# Tuning a minibinder against a Streptomyces beta-propeller protein

The target is a PQQ-binding-like beta-propeller repeat protein from Streptomyces, possibly just one domain of it.

Target sequence: MRCPPLGGRRHESWKFEAGDEVQAPPAVANGMAYFGSVDGKLHAVDTATGRQRWDLAVDGGVTAGRGGLFNSPVLNGNVVYVTTGHGLYAVDAATGRERWRHATDRSFGWSPVMADEMLYAVGFDRSRSSTLYALKL

Starting minibinder, 63 residues: MLTITFPADENPTEEEFAEYLKKILKEVEEGGLPKILERYNLTEEEGKVLLKFAQAMEKYLSQ

Modelled complex:
């Protein structure tokens, strides 16, 4: 992935090579870029240098044709939130350690949405029943 | 974490889901929050959360 720094120096650029394709825009804040690759890894890269600070194989990586991280992460404070075909995950932005997960058989087709101090994620299943997950931030 | 179950098709497209959310919003505009509480068997708290989600997500999907 090529990701020029946001703000700051005009002439600096770099590229970062994830282990697989990156399909969604990164979440950028506090000098860091957070993005998922289709192999199921969440990467944290310093925007000034392009050096990776950490990565995490979310849910142990891609399994059995369920795909990787296709949705943009969402950042709030020191937490990176990601949705996958297997759940909603909260990851420590500084360390890359999973804080918690809500694993499910439901598919999360979109990034979480933040509004009014809430984070929302919707999962879909085969029973024509959808589940809204709402988290107070 | 609050969890709310409501009817929707499996894996809708963005357009399909945006239209679904618009219908929820229109129902509330016409008949108020009680309309969706009864339809989806929700408490008042759950209905308020679903309404806020519908507003935020429909806006996101329609951009």
């Amino acid at each position: 992935m090529r990701c020029p720094p946001l703000g700051g120096r005009r002439h600096e650029s770099w590229k970062f090579e994830a282990g697989d394709e990156v399909q969604a825009p990164p979440a950028v804040a506090n000098g860091m870029a957070y993005f998922g690759s289709v192999d199921g890894k969440l990467h944290a890269v310093d925007t000034a240098t392009g050096r990776q600070r950490w990565d995490l194989a979310v849910d142990g990586g891609v399994t059995a044709g369920r795909g990787g991280l296709f949705n943009s992460p969402v950042l709030n404070g020191n937490v990176v939130y990601v949705t996958t075909g297997h759940g909603l995950y909260a990851v420590d932005a500084a360390t890359g350690r999973e804080r918690w997960r809500h694993a499910t058989d439901r598919s999360f087709g979109w990034s979480p949405v933040m509004a009014d101090e809430m984070l929302y994620a919707v999962g879909f299943d085969r029973s024509r029943s959808s589940t809204l997950y709402a988290l107070k931030l | 974490m609050l969890t709310i179950t409501f009817p929707a098709d499996e894996n809708p497209t963005e357009e399909e889901f945006a239209e679904y959310l618009k219908k929820i919003l229109k129902e509330v505009e016409e008949g108020g929050l009680p309309k969706i509480l009864e339809r989806y068997n929700l408490t008042e708290e759950e209905g308020k959360v679903l309404l806020k989600f519908a507003q935020a997500m429909e806006k996101y999907l329609s951009q």

The site consists of several target strands and nearby loops. The binder's first strand pairs with the target backbone at S130, L132 and A134, while its first and third helices cover W110, V113, Y120, V122 and F124. All residues named here with numbers above 63 belong to the target, and the rest to the binder.

Every structure and binding verdict here comes from modeling, not from measurement. Each variant is built on the reference, the best design so far, and compared with it.

## 1. Position 9

Swapping D to A at position 9 is predicted to be advantageous. In this binder loop, D9 forms a salt bridge with the target's R128, whereas A9 only grazes F124. Elsewhere, M1 gains contact with L135, while E10 loses D125 and E14 loosens from W110. The salt bridge is evidently dispensable, though the contacts do not explain the gain. This variant becomes the reference.

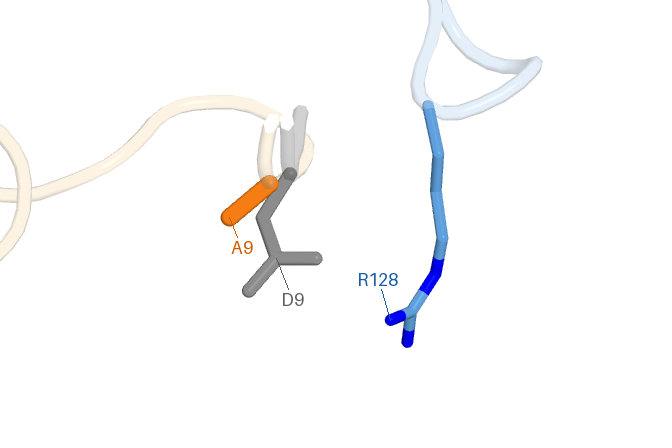
D to A at position 9 near R128, with the old side chain gray, the new one orange and target residues blue. Here and below, any dashes link polar atoms that lie close in one sampled model; the text goes by what most predictions agree on, which may be fewer bonds.

## 2. Position 14

With E to D at position 14, predicted binding is improved. E14, in the first helix, only brushes the target's W110, but D14 hydrogen-bonds to it. The shorter side chain probably holds the same acidic group in a better place. The swap is kept.

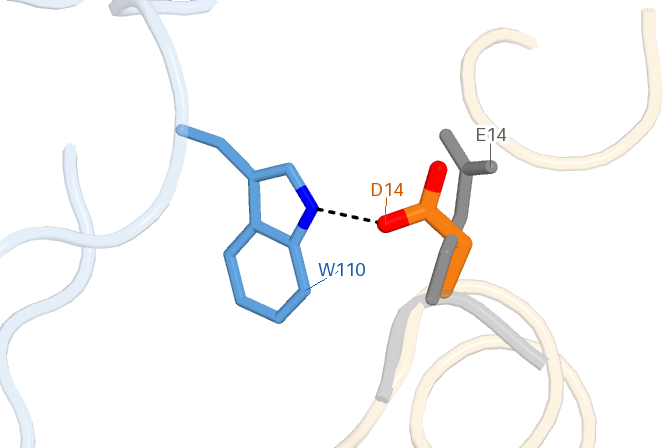
E to D at position 14, with the target's W110.

## 3. Position 50

The variant with L to F at position 50 scores above the reference. Both residues, in the third helix, make only slight contact with the target's L132. Meanwhile, F6 gains contact with T131 and F17 loses V122. The larger ring may act indirectly by adjusting the binder's own packing. F50 is carried forward.

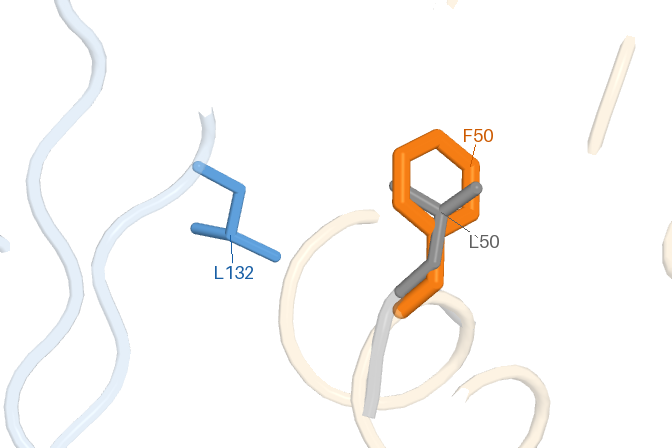
L to F at position 50, with the target's L132.

## 4. Position 52

Changing K to R at position 52 is predicted to be harmless, but brings no gain. Either positive side chain merely skims the target's Y120 from the third helix, and F6 loses its T131 contact. The reference stays.

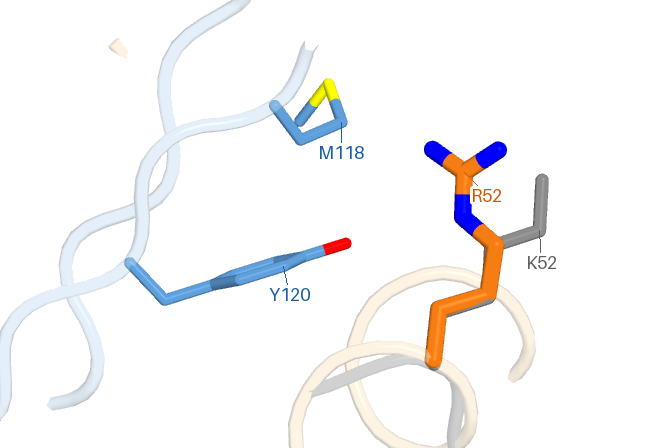
K to R at position 52, with the target's M118 and Y120.

## 5. Position 5

After T to N at position 5, predicted binding is essentially unchanged. On the binder strand, T5 lightly touches the target's S129, S130 and T131, while N5 hydrogen-bonds to T131. However, A8 loses its backbone bond to R128 and F17 loses F124, which may offset the new bond. T5 stays.

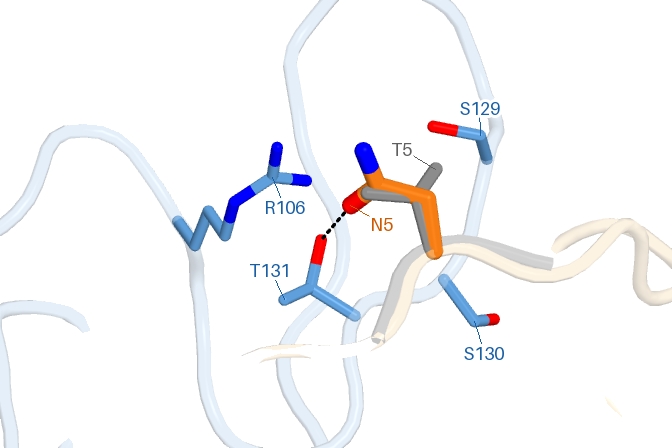
T to N at position 5, with the target's R106, S129, S130 and T131.

## 6. Positions 4 and 6

Combining I to Y at position 4 with F to Y at position 6 is predicted to be severely damaging. Both strand residues keep their backbone bonds, and Y4 still rests on the target's L132, but Y6 loses the phenylalanine's contacts with T131 and L132. The A8–R128 and F17–F124 contacts also go, and gains at W110, S111 and V113 do not compensate. Added bulk and hydroxyl groups may suit this greasy surface poorly, although neither swap is isolated. Both are dropped.

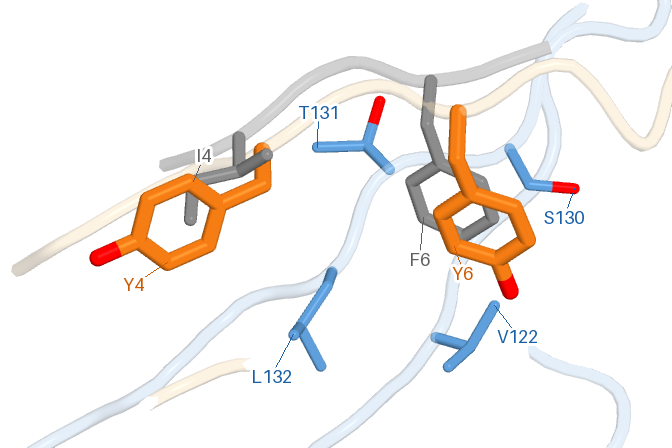
I to Y at position 4 and F to Y at position 6, with the target's V122, S130, T131 and L132.

## 7. Positions 8 and 52

Together, A to M at position 8 and K to R at position 52 are predicted to be tolerated, with no net benefit. Loop residue 8 keeps its bond to the target's R128, which uses only backbone atoms, and R52 remains marginal to Y120. P12 gains W110, while F6 loses T131 and F17 loses F124. The reference stands.

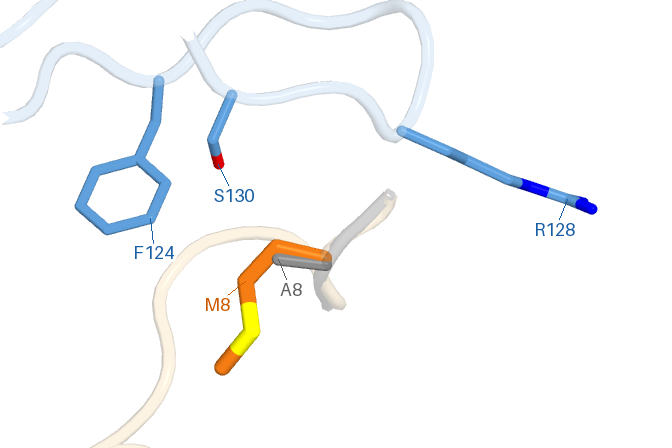
A to M at position 8, with the target's F124, R128 and S130.

## 8. Position 10

With E to P at position 10, the variant scores level with the reference. E10 lies against the target's R126, while P10 lies against F124 and R128. This loop position appears not to need its charge, but the swap is not kept.

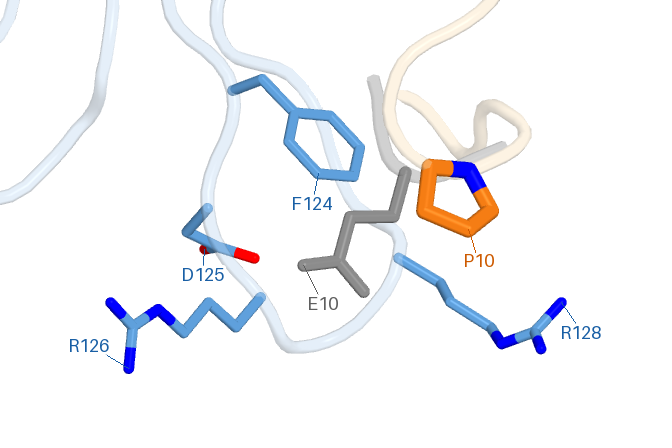
E to P at position 10, with the target's F124, D125, R126 and R128.

## 9. Positions 10 and 17

Pairing E to G at position 10 with F to L at position 17 sharply reduces predicted binding. G10 gives up the target's R126 and finds no lasting partner. In the first helix, L17 retains W110 but not F124, while P12 gains W110. Glycine may loosen the loop, or leucine may cover the aromatic patch less well, and this pair cannot separate the two. Neither is retained.

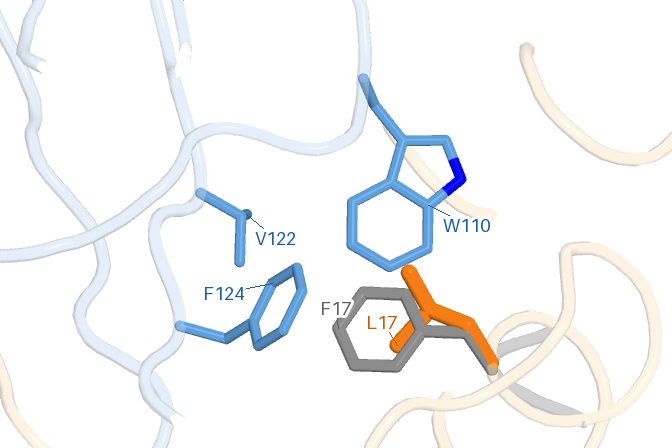
F to L at position 17, with the target's W110, V122 and F124.

## 10. Position 53

Swapping F to Y at position 53 is predicted to be harmful. From the third helix, both rings contact the target's Y120, V122 and L132, and F6 gains V122. Since these partners are preserved, the likely cost is placing a hydroxyl in a hydrophobic patch with no hydrogen bond to repay it. F53 stays.

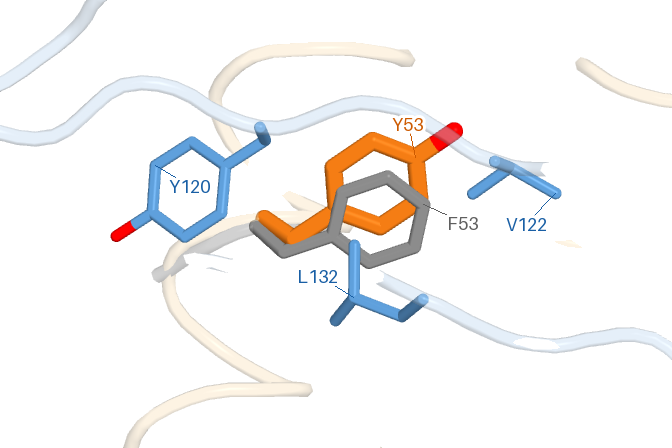
F to Y at position 53, with the target's Y120, V122 and L132.

## 11. Positions 49 and 53

The variant with V to K at position 49 and F to A at position 53 scores far below the reference. It cannot be placed reliably on the target, so its contacts are unknown. In the reference, V49 grazes Y120 and A134, and F53 fills the adjacent hydrophobic patch. Removing the ring, adding a charge beside it, or both could be responsible. The pair is discarded.

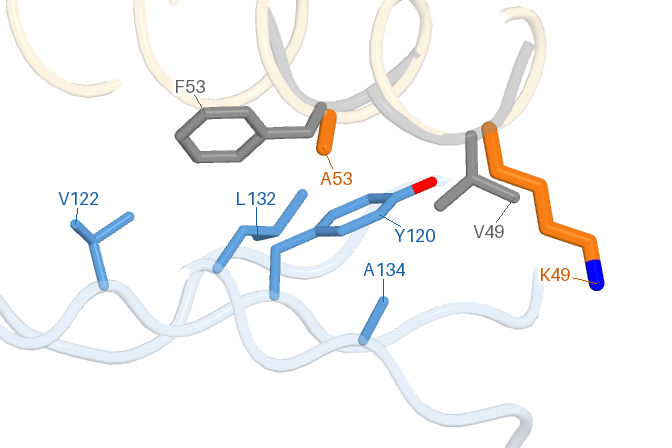
V to K at position 49 and F to A at position 53, laid onto the earlier design's pose beside the target's Y120, V122, L132 and A134.

## 12. Positions 1 and 10

With M to Y at position 1 and E to Y at position 10, predicted binding is reduced. Terminal Y1 keeps methionine's contacts with the target's H102 and Y133, touches L135 and hydrogen-bonds to H102. Y10 extends from R126 to F124 and D125, while F6 gains V122 and P12 gains W110. These richer contacts do not explain the decline. The reference is retained.

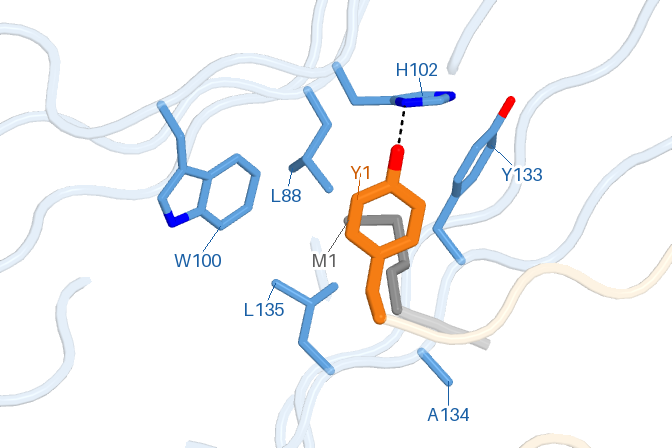
M to Y at position 1, with target residues including H102, Y133 and L135.

## 13. Positions 6 and 13

Making F to I at position 6 alongside T to S at position 13 is predicted to be damaging. I6 keeps its backbone bond and contact with the target's S130 but loses T131 and L132, and F17 loses F124. Loop residue 13 is peripheral to W110 either way. The missing ring is the likelier cause, though it is not tested alone. Both swaps are dropped.

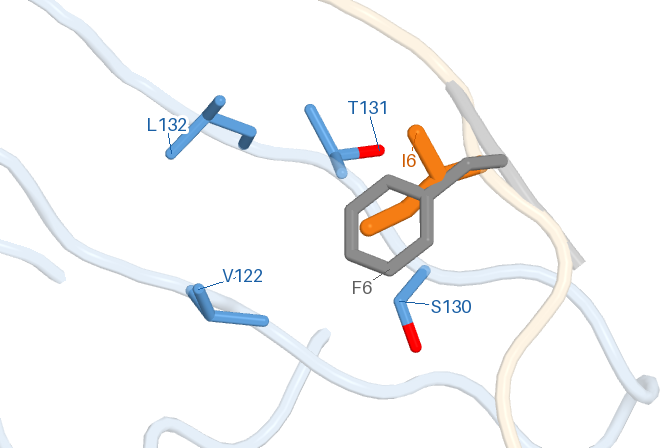
F to I at position 6, with the target's V122, S130, T131 and L132.

## 14. Position 10

On its own, E to Y at position 10 leaves predicted binding about the same. Y10 adds the target's S107, F124 and D125 to the existing R126 contact, and T5 gains S129, all without benefit. This points to tyrosine at position 1, alone or in combination, as the problem in variant 12. E10 stays.

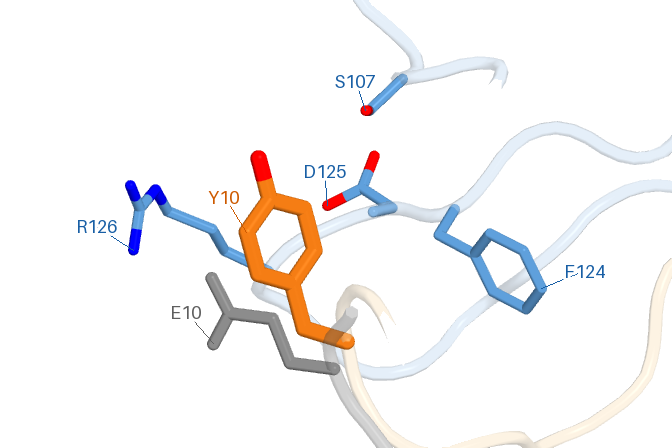
E to Y at position 10, with the target's S107, F124, D125 and R126.

## 15. Position 19

Changing E to A at position 19 is predicted to be tolerated, without improvement. Neither side chain in this first-helix position engages the target consistently, which fits the neutral result. The reference is unchanged.

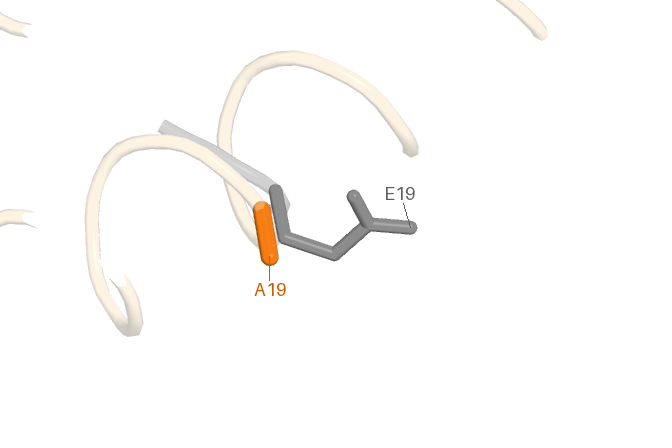
E to A at position 19, with no target residue close enough to draw.

## 16. Positions 8 and 12

The variant with A to M at position 8 and P to A at position 12 scores above the reference. Residue 8 shifts its backbone bond from the target's R128 to S130, and residue 12 trades contact with F124 for a backbone bond to R66. F6 and F17 move onto V122, leaving T131 and F124 respectively, while E10 picks up F124.

Removing proline frees a backbone NH and relaxes the chain, which may let the loop settle differently. M8 brings no gain in variant 7, hinting that A12 matters, but A12 is never tested alone. Both swaps enter the reference.

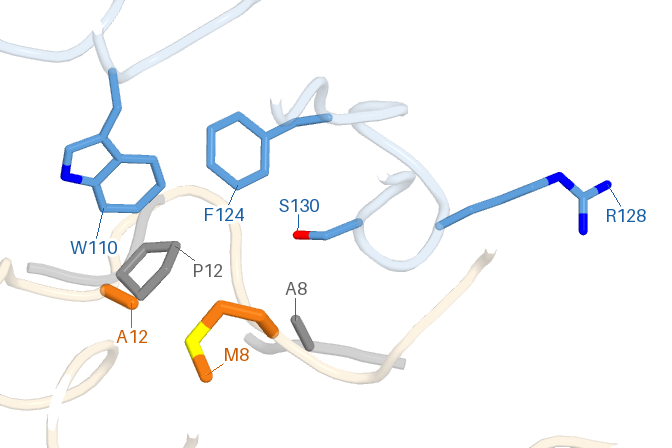
A to M at position 8 and P to A at position 12, with the target's W110, F124, R128 and S130.

## 17. Position 1

With M to Q at position 1, predicted binding is effectively unchanged. Q1 hydrogen-bonds to the target's H102 and keeps L135 but loses Y133. Elsewhere, A56 gains V113 and M57 loses W110. The terminus appears to accept a flexible polar side chain, but M1 stays.

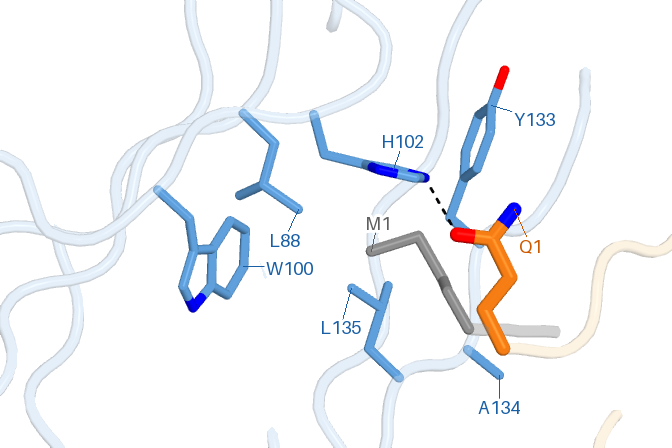
M to Q at position 1, with target residues including H102, Y133 and L135.

## What the predictions favor

The best design is variant 16, carrying M8, A9, A12, D14 and F50. Its predicted binding is far better than the starting design's, and its interface is modeled with confidence.

Final sequence: MLTITFPMAENATDEEFAEYLKKILKEVEEGGLPKILERYNLTEEEGKVFLKFAQAMEKYLSQ

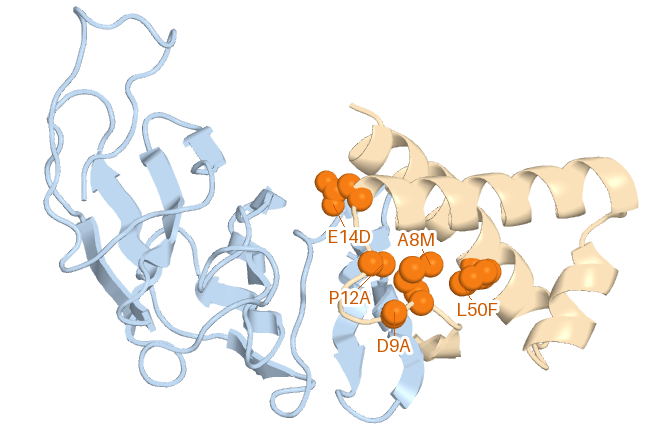
The final complex, with the target pale blue, the binder pale orange and side chains that differ from the start shown as orange spheres.

The predictions favor a binder strand that pairs through positions 2, 4 and 6 with the target's A134, L132 and S130, supported by hydrophobic side chains. I4 and F6 cover L132, F53 meets Y120, V122 and L132, and F17 spans W110 and V122. M57, Y60 and L61 complete the cover over W110 and V113, and phenylalanine is preferred to leucine at position 50.

At the polar edge, the models favor a short acid at position 14, where D14 ultimately hydrogen-bonds to the target's W110 and forms a salt bridge with R66. In the preceding loop they favor A9, and M8 together with A12. Positions 5, 10, 19 and 52 accept the single swaps tried, without gain.

The predictions argue against tyrosine at position 53 and probably at position 1. They also discourage replacing I4, F6, F17 or V49, removing the ring at 53, or putting glycine at 10, although that evidence comes from paired swaps. Extra contacts alone do not reliably improve predicted binding.